# Substitutions in a minibinder against glutaredoxin

The starting design is a 94-residue minibinder that sits against glutaredoxin using its first strand, the loop that follows and two helices.

Target sequence: MDNTIKKIKEQIKKNLIILYMKGSPEHPKCGFSAQISQILCNSGFRFAYIDVLENPDIRLKLPEFANWPTFPQLWINGNLIGGCDIVTQMHKNGELIPLISNALKSATPNE

Starting binder sequence: GTIERDFDEEDAENMRRDAAIRARVQRILVNGLMRNRGVKELILPFWVPTGLLTFPLPLTGGESPDELRRKLAELFTTIVRELEKAAKAYAASQ

The binder's Asp8, Glu10 and Asp11 form salt bridges with target Lys22, and Glu10 also pairs with target Arg59. On the binder's second helix, Ile28 lies against target Pro63, Glu64, Asn67, Trp68 and Pro69, while Arg27 pairs with target Glu64. Binder Phe7 rests on target Thr70, and binder Asp6 and Trp47 meet target Phe32.

All structures and all shifts in binding described here are computational predictions, with no measurement to confirm them. Each design makes substitutions in the baseline, the best binder so far, and is compared with it.

## Alanine in place of Trp47

With alanine at position 47, the design is predicted to bind much more weakly. In the baseline, this tryptophan on the second strand lies against target Phe32. The variant cannot be placed reliably on the target, so lost aromatic packing is only a possible cause, and only in this starting context.

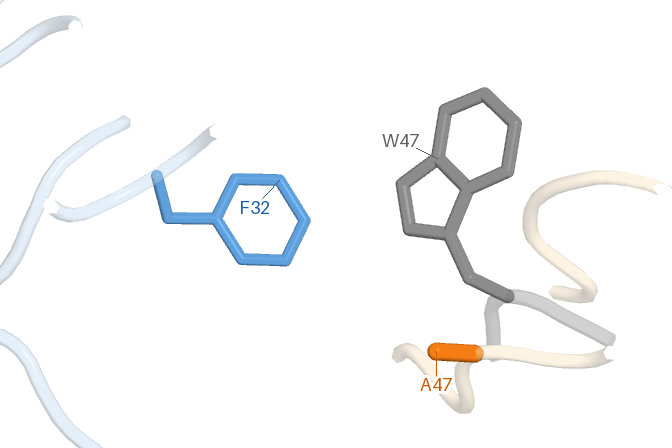
Alanine (orange) in place of Trp47 (gray) near target Phe32 (blue), with the variant laid onto the baseline pose. In every panel, a dashed line is a polar contact in that particular model; the text follows the consensus of the predictions, so the two can differ.

## Glutamine in place of Trp47

Glutamine at the same position also gives a poorer predicted binder. Its polar amide may be a weak replacement for the indole ring against target Phe32, although the modelled pose is too uncertain to show new contacts. The starting design remains the baseline.

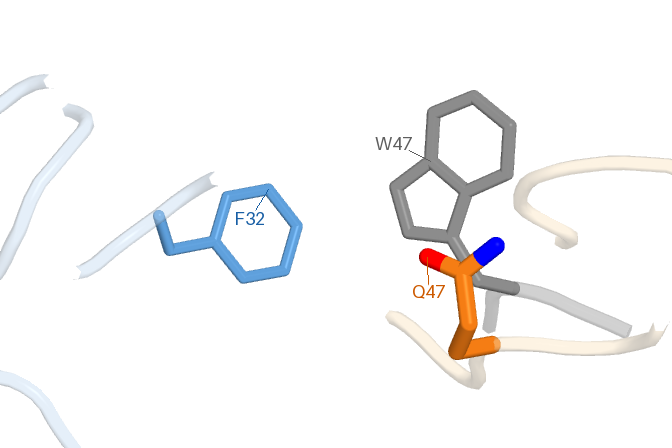
Glutamine in place of Trp47, overlaid on the baseline pose near target Phe32.

## Leucine in place of Phe7 and threonine in place of Asn31

This pair is predicted to destabilize the complex greatly and is dropped. Beforehand, binder Phe7 rests on target Thr70, while Asn31, on the second helix, only grazes target Asn67. Losing the ring seems the likelier cause, but there is no dependable pose and neither substitution is tested alone.

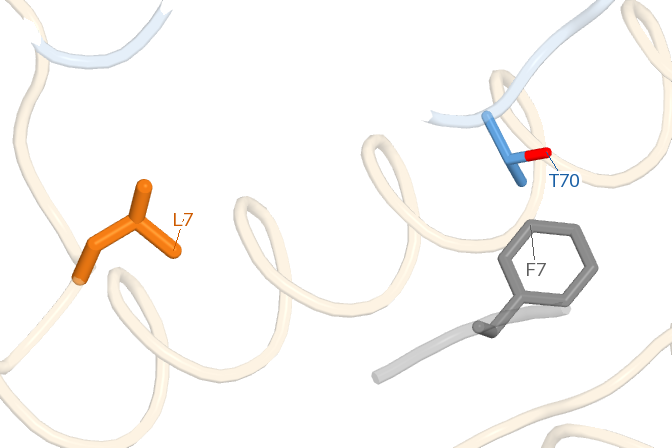
Leucine in place of Phe7, overlaid on the baseline pose beside target Thr70.

## Serine in place of Asp8 and alanine in place of Arg24

The design with these two shorter side chains is a far poorer predicted binder. Binder Asp8 had paired with target Lys22 and touched Cys30, and binder Arg24 had leaned on target Leu60 and hydrogen-bonded to its backbone. Serine lacks the charge and alanine the reach, so either loss could matter. No trustworthy pose emerges, and the baseline stands.

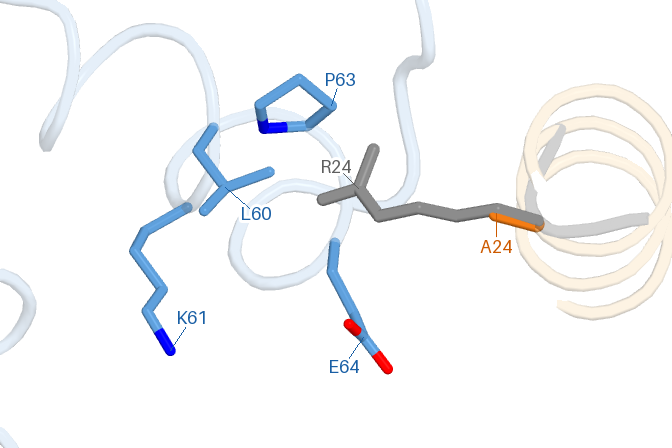
Alanine in place of Arg24, overlaid on the baseline pose with target Leu60, Lys61, Pro63 and Glu64.

## Valine in place of Glu4 and tyrosine in place of Ile21

Together these substitutions are predicted to stabilize the complex, and both enter the baseline. On the binder's first strand, Glu4 had made a backbone hydrogen bond to target Asp85 while holding a like charge close to it. Valine keeps the packing without the bond or the charge. Binder position 21 makes no lasting contact either way, and Arg24 loses its hydrogen bond to target Leu60. Relief of repulsion is a plausible reason, though an indirect effect of the tyrosine cannot be excluded.

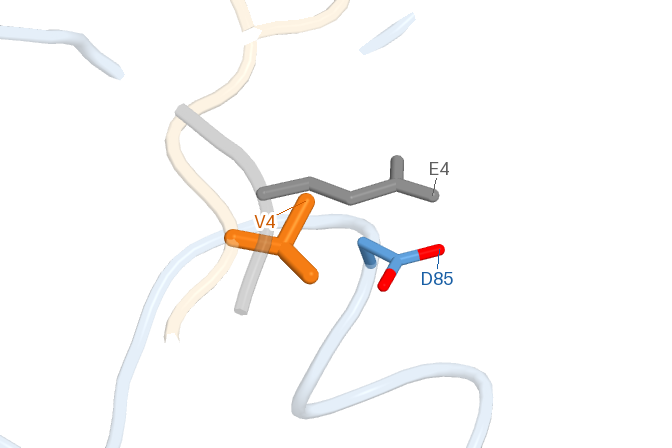
Valine in place of Glu4, beside target Asp85.

## Alanine in place of Trp47, alongside Val4 and Tyr21

On this baseline, the design with alanine at position 47 is predicted to bind much more tightly, and the substitution is kept. Here neither tryptophan nor alanine holds a steady target contact, and binder Asp6 loses a backbone hydrogen bond to target Thr70. The contacts do not explain the gain, but the reversal shows how strongly a substitution can depend on the rest of the sequence.

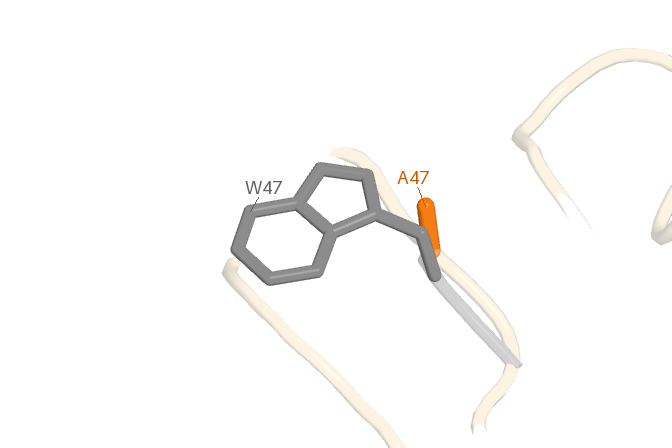
Alanine in place of Trp47, with no target residue near enough to draw.

## Glutamine in place of Ile28 and valine in place of Leu52

This combination gives a much poorer predicted binder and is set aside. Glutamine keeps most of the isoleucine's neighbours, losing target Trp68 and adding a hydrogen bond to Glu64. Valine, on the third strand, gives up a faint contact with target Phe32. A polar amide may sit badly against the target's Pro63 and Pro69, but the two effects cannot be separated.

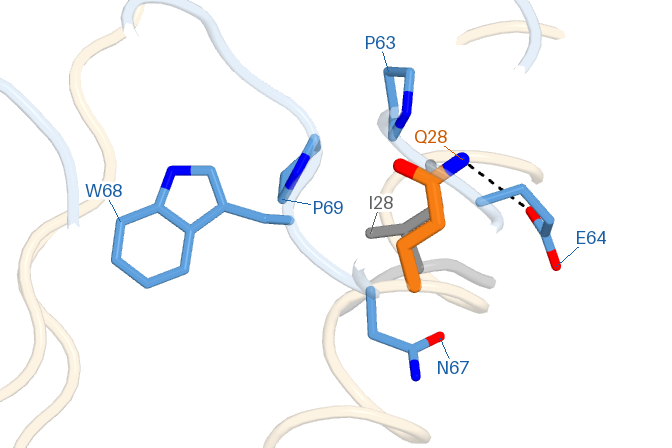
Glutamine in place of Ile28, among target Pro63, Glu64, Asn67, Trp68 and Pro69.

## Glutamate in place of Asp6 and leucine in place of Gly32

Predicted binding is essentially unchanged by this pair, and so is the baseline. Glutamate preserves the contact with target Phe32 and the hydrogen bond to the Asp85 backbone. It adds a backbone bond to target Thr70 but brings its charge near Asp85, effects that may cancel. Leucine, like glycine, only brushes target Asn67.

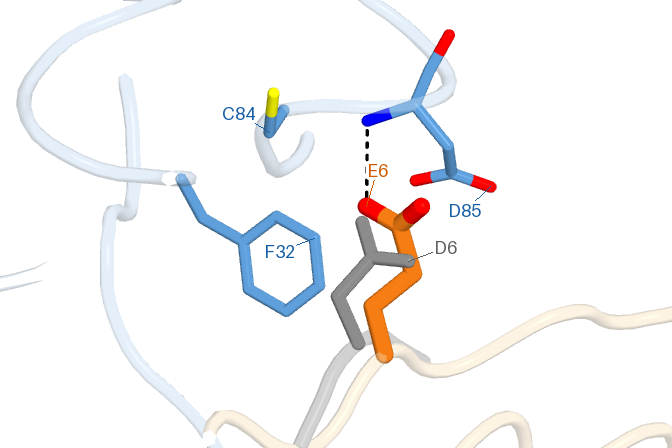
Glutamate in place of Asp6, with target Phe32, Cys84 and Asp85.

## Glutamate in place of Arg24

Reversing the charge at position 24 is predicted to destabilize the complex, so arginine stays. It lies against target Leu60, which glutamate hardly reaches. An acid may also be unwelcome near target Glu64, and the hydrogen bonds that binder Asp6 gains apparently do not compensate.

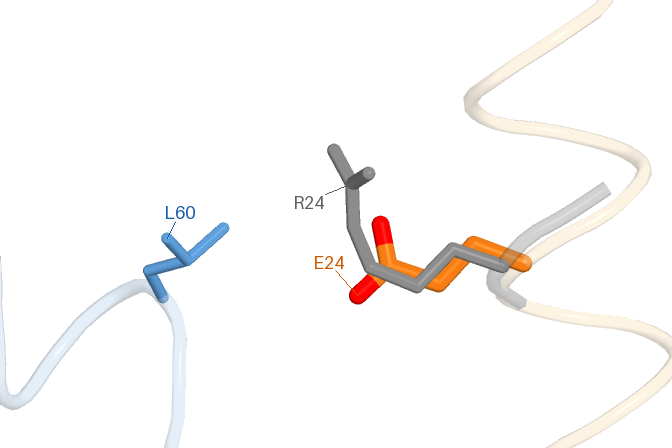
Glutamate in place of Arg24, near target Leu60.

## Histidine in place of Asp6 and valine in place of Asp8

Without these two loop aspartates, the design is predicted to bind far more weakly and is discarded. Asp6 had touched target Phe32 and bonded to the Asp85 backbone, while Asp8 had paired with target Lys22. The variant has no reliable pose. Both designs that remove Asp8 fare badly, which suggests that its salt bridge matters, although each carries a second substitution.

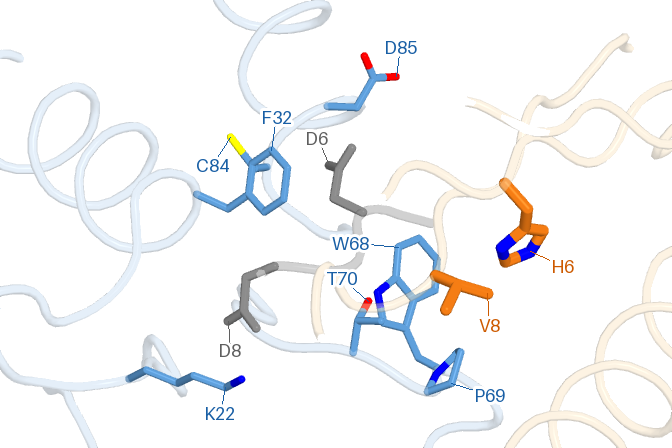
Histidine in place of Asp6 and valine in place of Asp8, overlaid on the baseline pose near target Lys22, Phe32, Thr70 and Asp85.

## Threonine in place of Gly32 and of Arg35

Two threonines on the second helix leave predicted binding about level, and neither is kept. Thr32 gains a hydrogen bond to target Asn67, which position 35 still only skims. Elsewhere, binder Leu29 leaves target Pro69, and binder Val4 and Asp6 lose contacts with target Asp85, possibly offsetting the gain.

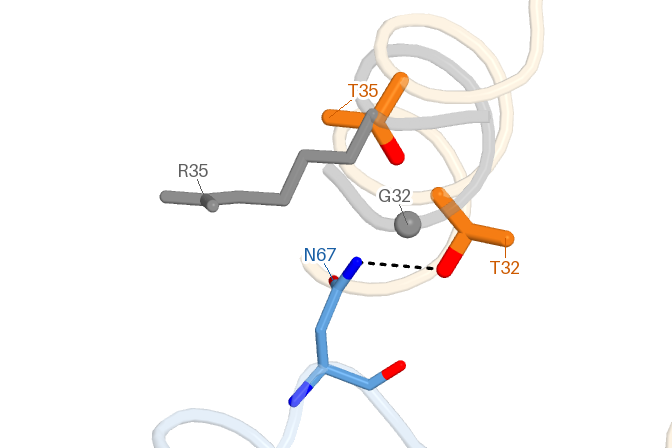
Threonine in place of Gly32 and of Arg35, near target Asn67.

## Histidine in place of Phe7

Histidine at position 7 is predicted to destabilize the complex severely, so phenylalanine is retained. Both rings rest on target Thr70, and binder Asp6 even gains hydrogen bonds, so the contacts alone do not account for the drop. The site may need the size and nonpolar surface of a phenyl ring.

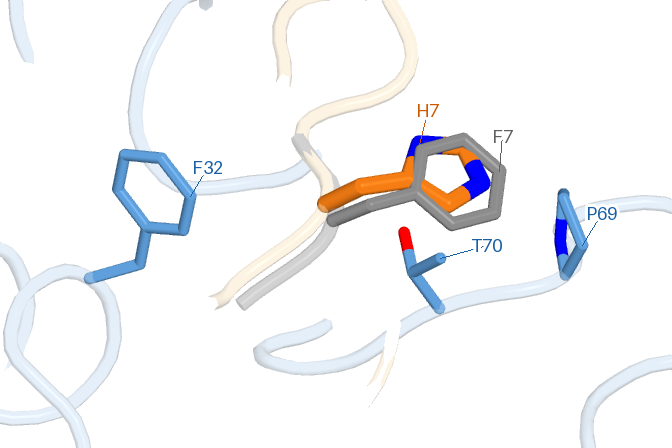
Histidine in place of Phe7, with target Phe32, Pro69 and Thr70.

## Tyrosine in place of Arg5 and lysine in place of Arg27

This design is a better predicted binder and becomes the baseline. Tyrosine covers target Trp68 and Pro69 as arginine did, and lysine preserves the salt bridge to target Glu64. Binder Ile3 now reaches target Trp68 and binder Asp6 engages target Cys84, while Arg24 comes away from target Leu60. An uncharged residue may suit the nonpolar tryptophan and proline better, but the credit belongs to the pair.

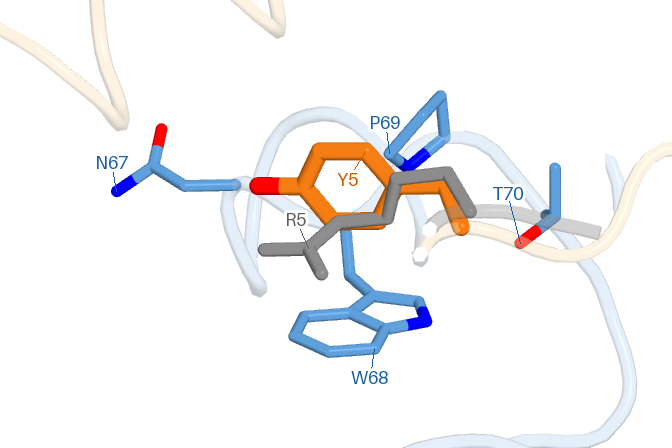
Tyrosine in place of Arg5, with target Asn67, Trp68, Pro69 and Thr70.

## Tyrosine in place of Phe7 and arginine in place of Ile28

With both substitutions, the design is predicted to bind much more weakly, and the baseline holds. Tyrosine still meets target Thr70. Arginine retains target Pro63 and Pro69 but loses Glu64, Asn67 and Trp68, and the salt bridge from binder Lys27 disappears. A charge on this largely nonpolar patch is a likely cost, and the added hydroxyl at position 7 may be another.

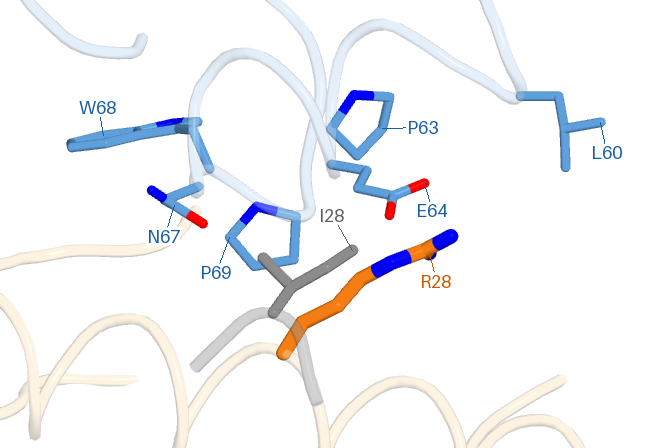
Arginine in place of Ile28, among target Leu60, Pro63, Glu64, Asn67, Trp68 and Pro69.

## Glutamine in place of Glu10

Glutamine at position 10, on the first helix, makes little difference to predicted binding and is not adopted. The salt bridges to target Lys22 and Arg59 give way to a marginal contact with Arg59. They appear dispensable, perhaps because binder Asp8 and Asp11 still pair with the lysine.

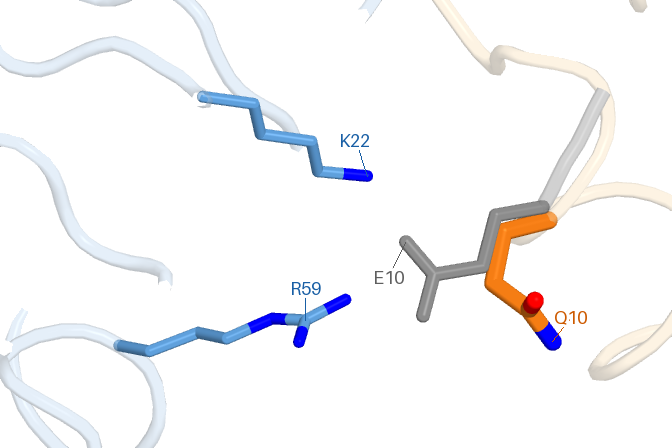
Glutamine in place of Glu10, near target Lys22 and Arg59.

## Valine in place of Tyr5

Valine at position 5 is predicted to stabilize the complex and is carried forward. It touches target Trp68 and Pro69 just as tyrosine did, and neighbouring binder Asp6 regains its backbone hydrogen bond to target Thr70. Beta-branched side chains favor strand geometry, so valine may align this segment better while supplying enough nonpolar surface.

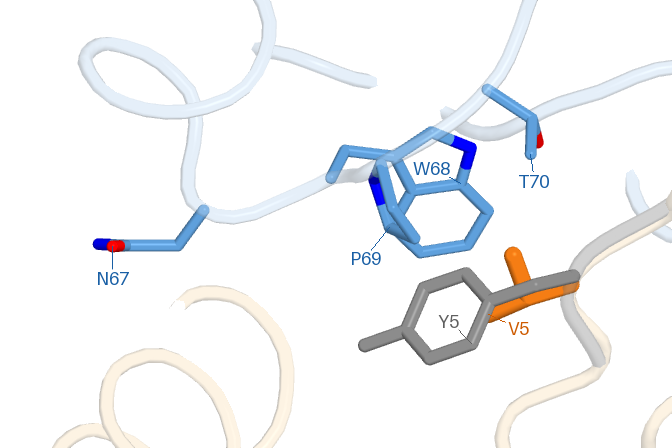
Valine in place of Tyr5, with target Asn67, Trp68, Pro69 and Thr70.

## Tyrosine in place of Ile28

The design with tyrosine at position 28 is predicted to bind about as tightly as the baseline, which keeps isoleucine. The ring holds target Pro63, Glu64, Asn67 and Pro69 but loses Trp68, while binder Asn31 settles against target Asn67. Broad nonpolar coverage therefore seems to matter more here than the particular contact with Trp68.

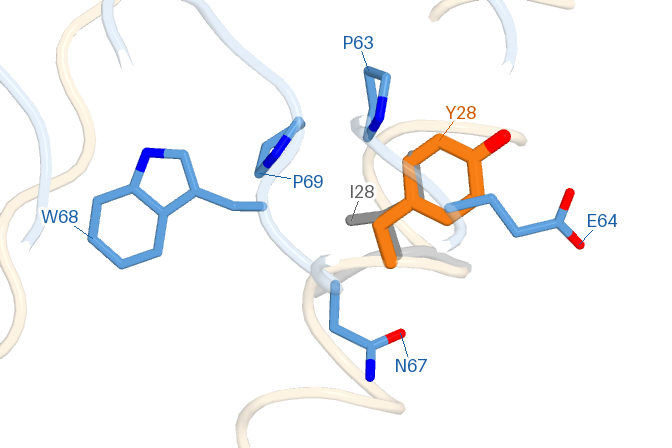
Tyrosine in place of Ile28, among target Pro63, Glu64, Asn67, Trp68 and Pro69.

## Glutamate in place of Asp6 and proline in place of Ala19

This pair is neutral for predicted binding and is not retained. Glutamate keeps the hydrogen bonds to target Thr70, Cys84 and Asp85, shifts some packing from Asp85 to Gly83, and avoids the close like charge. Binder position 19 stays clear of the target. Proline can strain a helix, so opposing effects may be hidden here.

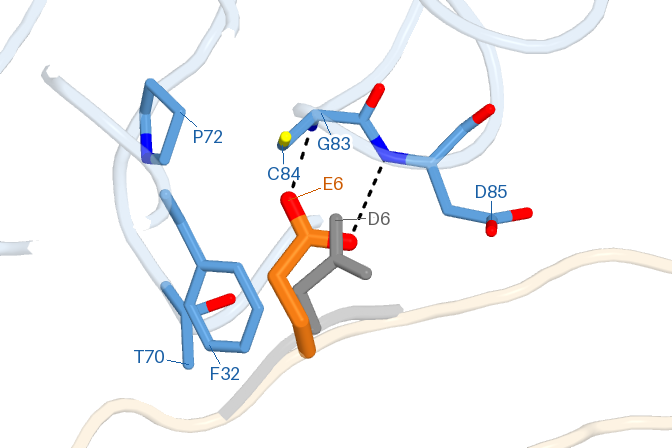
Glutamate in place of Asp6, with target Phe32, Thr70, Pro72, Gly83, Cys84 and Asp85.

## Leucine in place of Gly32

Leucine alone at position 32 leaves the predicted stability of the complex about the same, so glycine stays. Where glycine scarcely reaches target Asn67, leucine lies against both Asn67 and Trp68. Extra packing at this spot seems to add little.

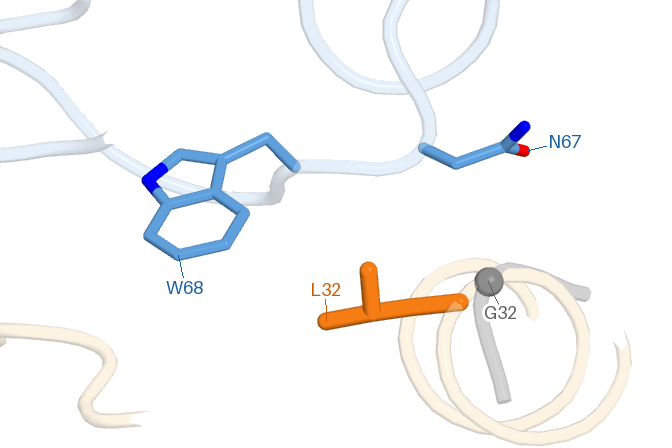
Leucine in place of Gly32, beside target Asn67 and Trp68.

## The resulting design and what the target favors

The best design has valine in place of both Glu4 and Arg5, tyrosine in place of Ile21, lysine in place of Arg27 and alanine in place of Trp47. It is predicted to bind much more tightly than the start, with a confidently modelled interface.

Final binder sequence: GTIVVDFDEEDAENMRRDAAYRARVQKILVNGLMRNRGVKELILPFAVPTGLLTFPLPLTGGESPDELRRKLAELFTTIVRELEKAAKAYAASQ

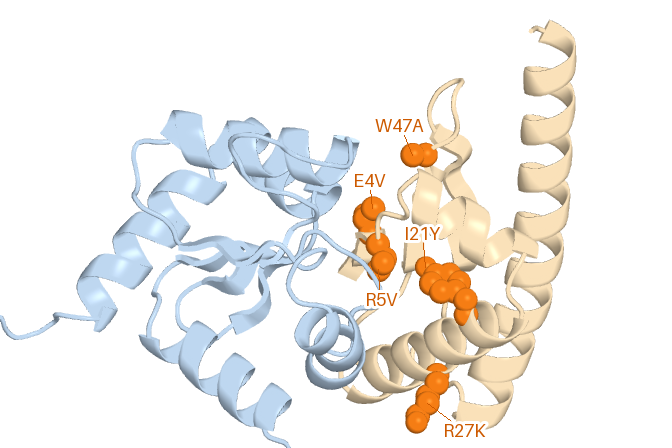
The final complex, with the target pale blue, the binder pale orange and side chains that differ from the start as orange spheres.

The predictions favor nonpolar coverage of the target surface from Pro63 to Thr70: valine at binder position 5, phenylalanine at 7, and isoleucine or tyrosine at 28, supported by Ile3, Val25 and Leu29. Around this, the best-ranked designs keep an acid at position 6 for hydrogen bonds to the target backbone, Asp8 and Asp11 facing target Lys22, a positive residue at 27 facing target Glu64, and an uncharged residue at 4 beside target Asp85.

The predictions disfavor histidine at binder position 7 and glutamate at 24. On the weaker evidence of paired substitutions, they also disfavor leucine or tyrosine at 7, glutamine or arginine at 28, and removal of Asp8. Position 47 depends on context: tryptophan is preferred at the start, but alanine once Val4 and Tyr21 are present, and in the final model binder Ala47 and Leu52 both rest against target Phe32.